# Nanobody variants against a Streptomyces serine/threonine protein kinase

An aspartate flanked by an isoleucine and a phenylalanine marks the site on the target, a serine/threonine protein kinase from Streptomyces. It lies in a β-strand, on a surface that mixes acidic and hydrophobic side chains. All structures and outcomes here are computed predictions, and real binding may differ.

Target sequence: MGQPPHPYAQPQAAPGAPGAPDQGPEFLAVDRHNSVVIDINGVAFEDHGIAIDFTWPEIRSVHYKASGNGKSLMVAVIHLDGSFYECTVEAKPRERLHHWFAHLAQVLGYYRPMG

Starting nanobody (VHH) sequence: EVQLVESGGGLVQPGGSLRLSCAASGFSFNDYPVIHWVRRAPGKGEELVARIRRRYGLTYYADSVKGRFTISADISKNTAYLQMNSLRVEDTAVYYCARGRRPRGGGSGILYPDHWGQGTLVTVSS

Structure prediction before any mutation:
Amino acid sequence: MGQPPHPYAQPQAAPGAPGAPDQGPEFLAVDRHNSVVIDINGVAFEDHGIAIDFTWPEIRSVHYKASGNGKSLMVAVIHLDGSFYECTVEAKPRERLHHWFAHLAQVLGYYRPMG
Amino acid sequence: EVQLVESGGGLVQPGGSLRLSCAASGFSFNDYPVIHWVRRAPGKGEELVARIRRRYGLTYYADSVKGRFTISADISKNTAYLQMNSLRVEDTAVYYCARGRRPRGGGSGILYPDHWGQGTLVTVSS
């Protein structure tokens, strides 16, 4: 059973220096079968029990959008080798999608994985 | 050296319970927070039984064990657990604890555990 997203309470710190903090902002989206985690370690997808994890040095870019029916968050990772990976998480209730977009933009802004 | 040591297996009757333990050394589950329990039954391939992403309390359970098994971890003891209740003959297998590697991506796109224990045998029979 996944847990609800934790409050965004930690001060942001720039990663990158030796001895950098073990913590930074965290994003979590979860539905019955799938999850997306973005944190100081990178991006982690889970899709019906299959886990796919990426570290920030191996990520070329991270992208996100709403699904065509407007009910789901879609997050994509483009790996340094050009491979494409995607995870879709349904927002219930639908208002959660808006909150996920806002929080995701903040977290990705901190880690800066623009491609 | 990195080691995972499973214990707590044994013979149990249907409907019974067992608690498996996985003691880790050479690394901390705080640094490798994704923990798997995988089982291998005769005539079947590997089945992911449960996973926990400890930092977030995110769990996954195979449909075959959902509601009966609970994965957990105690960081202070560097030990993971699988509580198995309402055991069935079909749960007979060797159970392995496995460490998820840190995210790396790569050609597979699938996170495969990078270190495994030797396993502990669970036999459920009358």

Numbering is sequential along each chain and follows no antibody scheme. In the starting design, the binder's CDR2 loop forms salt bridges with target Glu26, Glu46 and Asp53, while CDR3 rests against target Ile50 and Ala51. Each candidate is compared with the baseline, the best design so far.

## 1. Candidate L111V

The predicted effect of L111V on binding is favorable. In CDR3, Leu111 packs against target Ala51 and shares a backbone hydrogen bond with it. Valine keeps these contacts and also reaches target Ile52 and Asp53, perhaps because its compact, β-branched shape suits pairing with a strand. The mutation is carried forward.

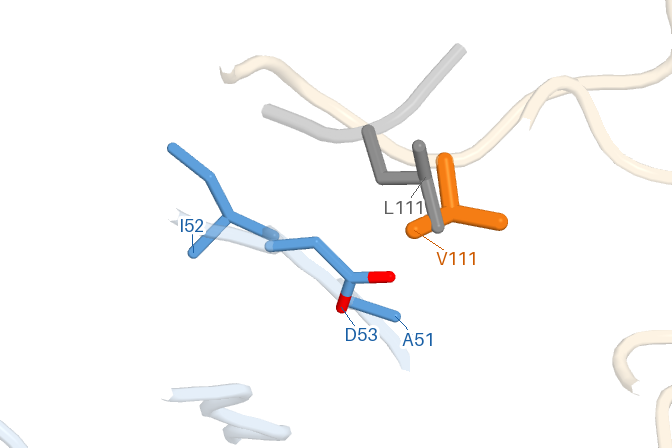
L111V beside target Ala51, Ile52 and Asp53, with the old side chain gray, the new one orange and target residues blue. Dashes in these pictures mark polar contacts in a single prediction; the discussion ignores those that don't recur across predictions.

## 2. Candidate G100S

After G100S, the binder is expected to show about the same affinity as the baseline. Neither glycine nor serine at this CDR3 position makes a lasting contact with the target. The baseline keeps Gly100.

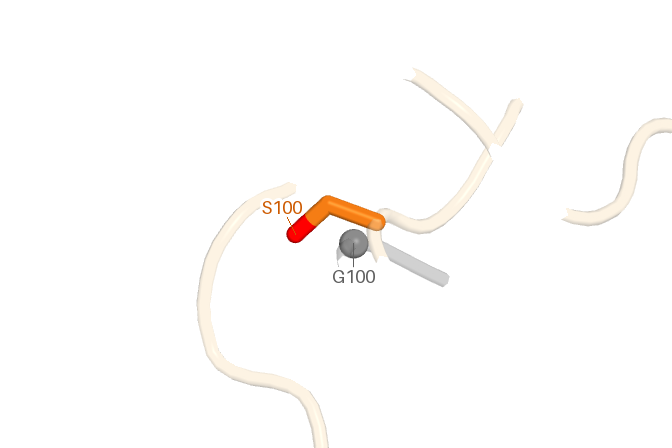
G100S, with no target residue close enough to be drawn.

## 3. Candidate R104G

Swapping in R104G gives a weaker predicted binder. Arg104 in CDR3 hydrogen-bonds to target Asn41, whereas glycine only grazes target Asn41 and Thr55. The long polar side chain probably helps tether the loop, and it stays.

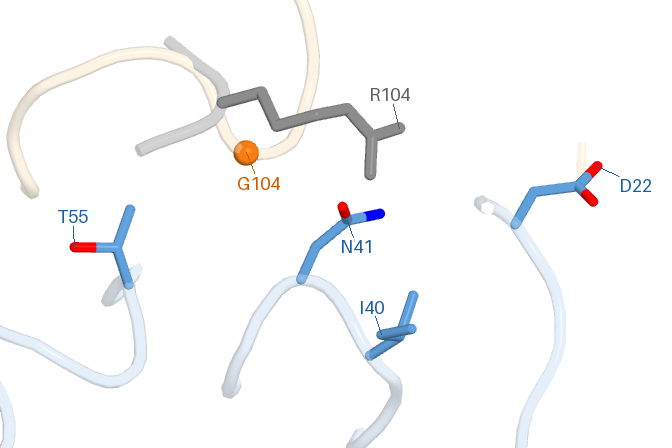
R104G with target Asp22, Ile40, Asn41 and Thr55.

## 4. Candidate R54P

The predicted effect of R54P is that binding gets stronger. This CDR2 position has no persistent target contact before or after, but binder Tyr32 in CDR1 now packs against target Asp39, Ile40 and Asn41. Proline may act indirectly, restricting CDR2 in a way that helps the neighboring loop settle. The baseline becomes R54P+L111V.

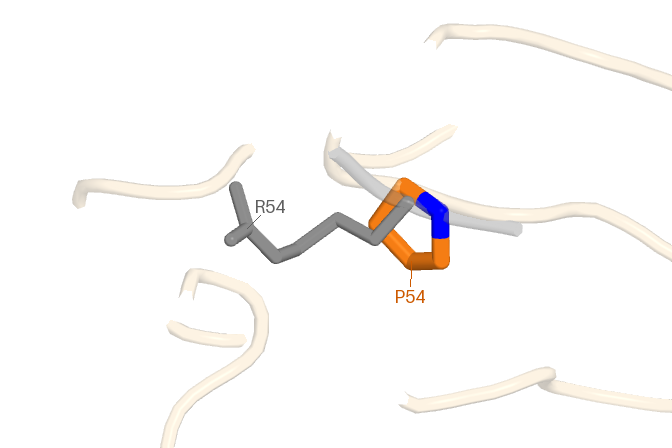
R54P, with no target residue near enough to appear.

## 5. Candidate V111R

The computed outcome of V111R is a large loss of binding to the target. Arginine forms a salt bridge with target Asp53, and binder Tyr56 gains a hydrogen bond to target Glu26. However, position 111 loses its packing and backbone hydrogen bond with target Ala51. Complementary charge apparently cannot replace a close fit against the strand, and Val111 stays.

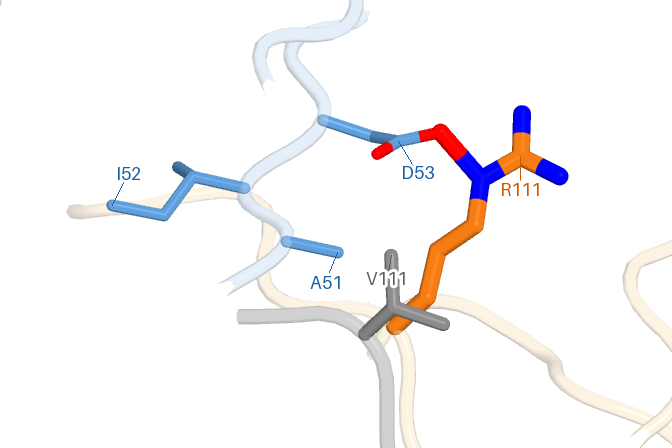
V111R with target Ala51, Ile52 and Asp53.

## 6. Candidate G109P

G109P is predicted to be affinity-reducing. Proline preserves this CDR3 position's backbone hydrogen bond with target Asp53 and adds packing against target Ile52, Phe54 and Tyr85. The binder shifts, however, and its Ser108 loses packing with target Phe54 and hydrogen bonds to target Thr55 and Glu58. These losses seem to outweigh the gains, which include a salt bridge from binder Arg102 to target Glu58. Gly109 is retained.

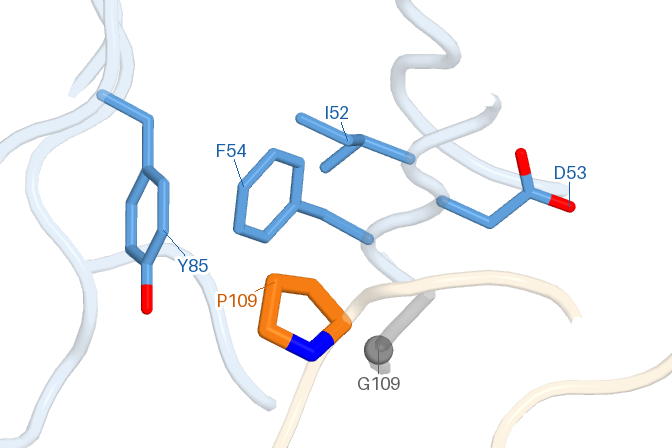
G109P with target Ile52, Asp53, Phe54 and Tyr85.

## 7. Candidate N30T

The modelled effect of N30T on binding is neutral. Asn30 in CDR1 only brushes target Gln23, and threonine makes no consistent contact, so little appears to be at stake in this exchange. The baseline is unchanged.

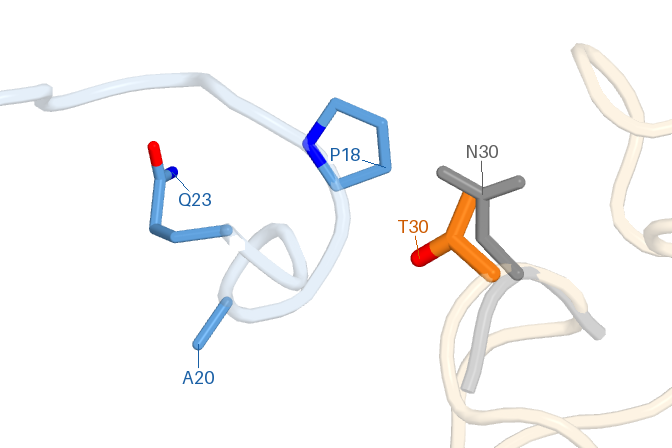
N30T with target Pro18, Ala20 and Gln23.

## 8. Candidate G109L

After G109L, the binder is expected to lose affinity relative to the baseline. Leucine keeps the backbone bond with target Asp53 and adds packing against target Ile52, Phe54, His79 and Tyr85. Binder Arg102 and Ile110 also gain contacts, but binder Arg55 loses its hydrogen bond to target Gln23, and binder Ser108 again lets go of target Phe54 and the Thr55 backbone. Together, leucine and proline suggest that bulk here unseats the adjacent serine. Gly109 stays.

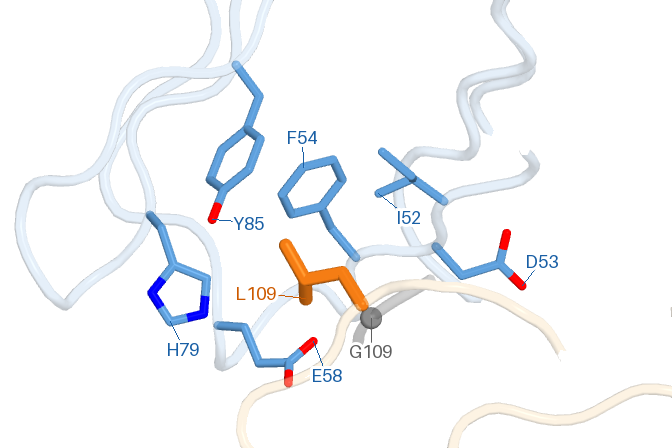
G109L with target Ile52, Asp53, Phe54, Glu58, His79 and Tyr85.

## 9. Candidate S108H

With S108H swapped in, the nanobody ends up a weaker predicted binder. Ser108 in CDR3 nestles against target Phe54 and Glu58, hydrogen-bonding to Glu58 and the Thr55 backbone. Histidine trades this network for a backbone hydrogen bond to target Tyr85, the binder changes position, and its Leu58 leaves target Ser35. The ring is probably too large for the serine's niche, and the mutation is not kept.

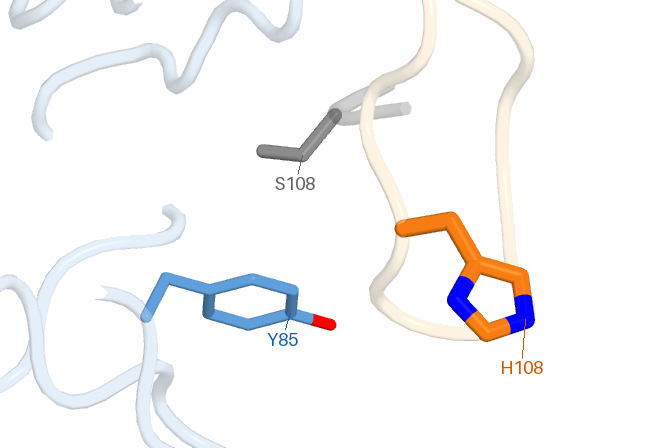
S108H with target Tyr85, the old binder superimposed on the new pose.

## 10. Candidate I110P

The expected effect of I110P is that binding gets neither stronger nor weaker. Both residues at this CDR3 position make only glancing contact with target Ala51 and Ile52, which may explain the tolerance. Binder Tyr56 gains packing with target Leu28, without evident benefit. Ile110 remains.

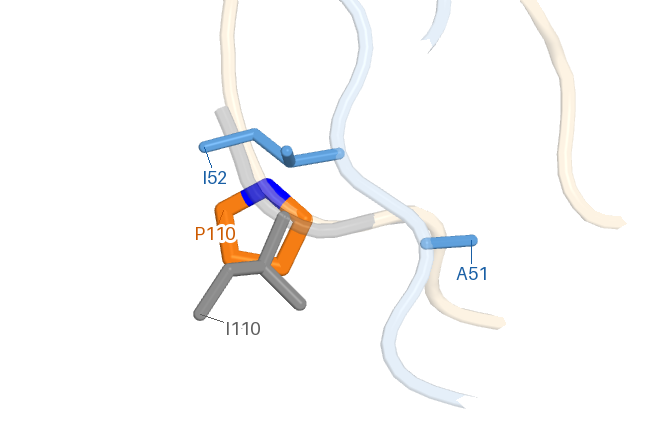
I110P with target Ala51 and Ile52.

## 11. Candidate Y56R

The predicted outcome of Y56R is a large loss of binding. Tyr56 in CDR2 lies against target Glu26 and Val37 and hydrogen-bonds to target Asp39. The arginine variant cannot be placed reliably on the target, so its contacts are unknown. Tyrosine's flat ring and hydroxyl plausibly suit this mixed patch better than a flexible, charged side chain. Tyr56 is kept.

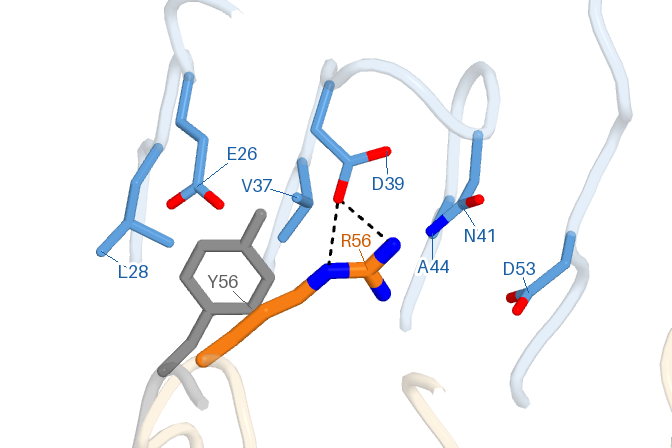
Y56R with target Glu26, Leu28, Val37, Asp39 and nearby residues.

## 12. Candidate R53K

R53K is computed to be strongly affinity-reducing. Binder Arg53 in CDR2 forms a salt bridge with target Asp53, whereas lysine merely skims target Val37 and Ala44. Binder Leu58 also loses contact with target Ser35, and a new salt bridge from binder Arg104 to target Asp22 does not compensate. Since the charge is unchanged, arginine's reach and planar guanidinium group probably matter. The baseline keeps Arg53.

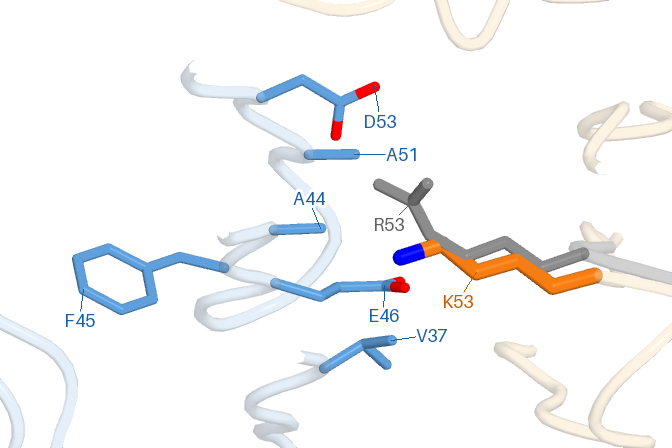
R53K with target Val37, Ala44, Phe45, Glu46, Ala51 and Asp53.

## 13. Candidate S108T

The modelled effect of S108T on binding is detrimental. Threonine retains a hydroxyl, yet it loses serine's contacts with target Phe54, Thr55 and Glu58 and only brushes target Tyr85. As with histidine, size is the likely obstacle, even though the addition is just a methyl group. Ser108 stays.

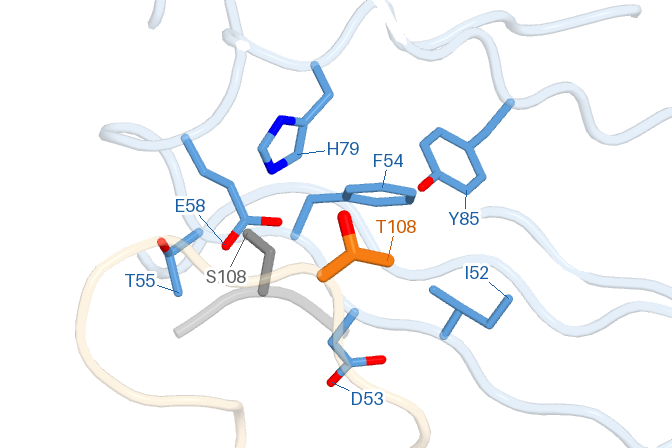
S108T with target Phe54, Thr55, Glu58, Tyr85 and nearby residues.

## 14. Candidate G100S

After G100S, now made in a design carrying R54P, the binder is predicted to gain affinity over the baseline. Neither residue at position 100 engages the target steadily, so the contacts do not explain the gain. The contrast with candidate 2 may reflect a dependence on binder Pro54 or variation between predictions. The mutation is carried forward.

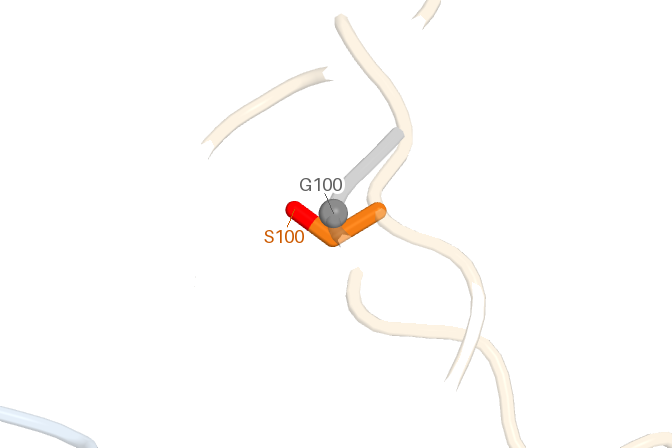
G100S, with no target residue within drawing distance.

## 15. Candidate V111A

Swapping in V111A gives a much weaker predicted binder. Alanine keeps the backbone hydrogen bond with target Ala51 but loses valine's packing against target Ala51, Ile52 and Asp53. Elsewhere, binder Arg102 gains packing with target Asp53, and binder Leu58 leaves target Ser35. Alanine seems too small to cover the strand, while the longer leucine and arginine appear to fit it less well than valine. Val111 is retained.

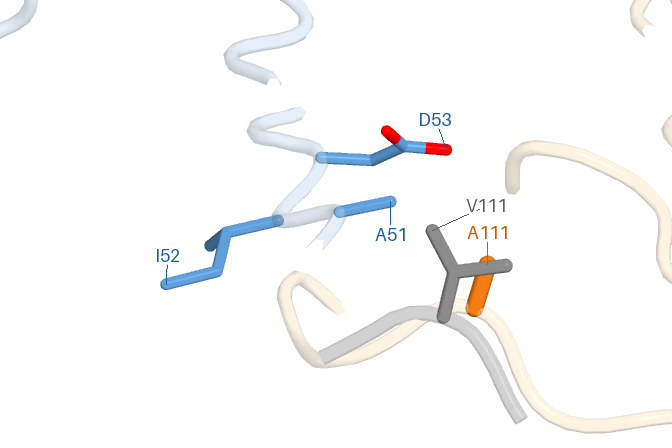
V111A with target Ala51, Ile52 and Asp53.

## The final design and what the target favors

The best design is R54P+G100S+L111V. Its predicted binding is far better than that of the start, and its interface is modelled with confidence.

Final sequence: EVQLVESGGGLVQPGGSLRLSCAASGFSFNDYPVIHWVRRAPGKGEELVARIRPRYGLTYYADSVKGRFTISADISKNTAYLQMNSLRVEDTAVYYCARSRRPRGGGSGIVYPDHWGQGTLVTVSS

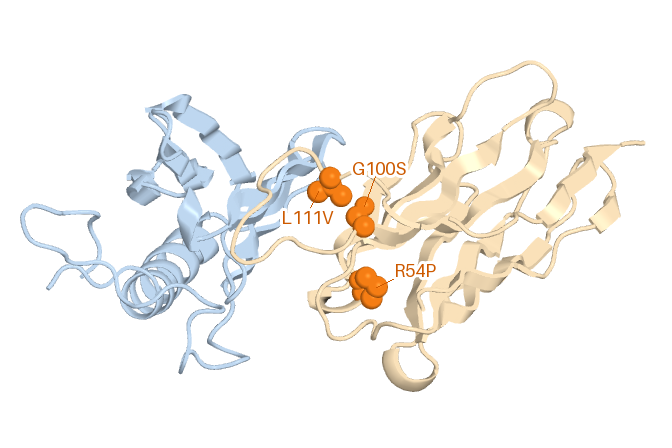
The final complex, with the target pale blue, the binder pale orange and the side chains changed by R54P+G100S+L111V as orange spheres.

The predictions favor a CDR3 that pairs with the target strand, backbone to backbone, from binder Gly109 to target Asp53 and from binder Val111 to target Ala51. Among the residues compared, this calls for a compact branched hydrophobe at 111, glycine at 109 and a small serine at 108 to reach target Thr55 and Glu58.

Around that strand, they favor well-placed arginines. Binder Arg53 and Arg102 converge on target Asp53, binder Arg51 and Arg55 pair with target Glu46 and Glu26, and binder Arg104 reaches target Asn41, although only positions 53 and 104 are probed by mutation. Binder Tyr56 supplies aromatic packing and a hydrogen bond, with further packing from binder Tyr32 and Leu58. Pro54 and Ser100 in the binder appear to help indirectly, while positions 30 and 110 tolerate the changes tried.

The predictions disfavor enlarging binder positions 108 or 109, shrinking Val111, removing the Arg104 side chain, or replacing Arg53 with lysine. Despite the site's acidity, they also disfavor arginine at 56 or 111, where fit appears to matter more than added charge.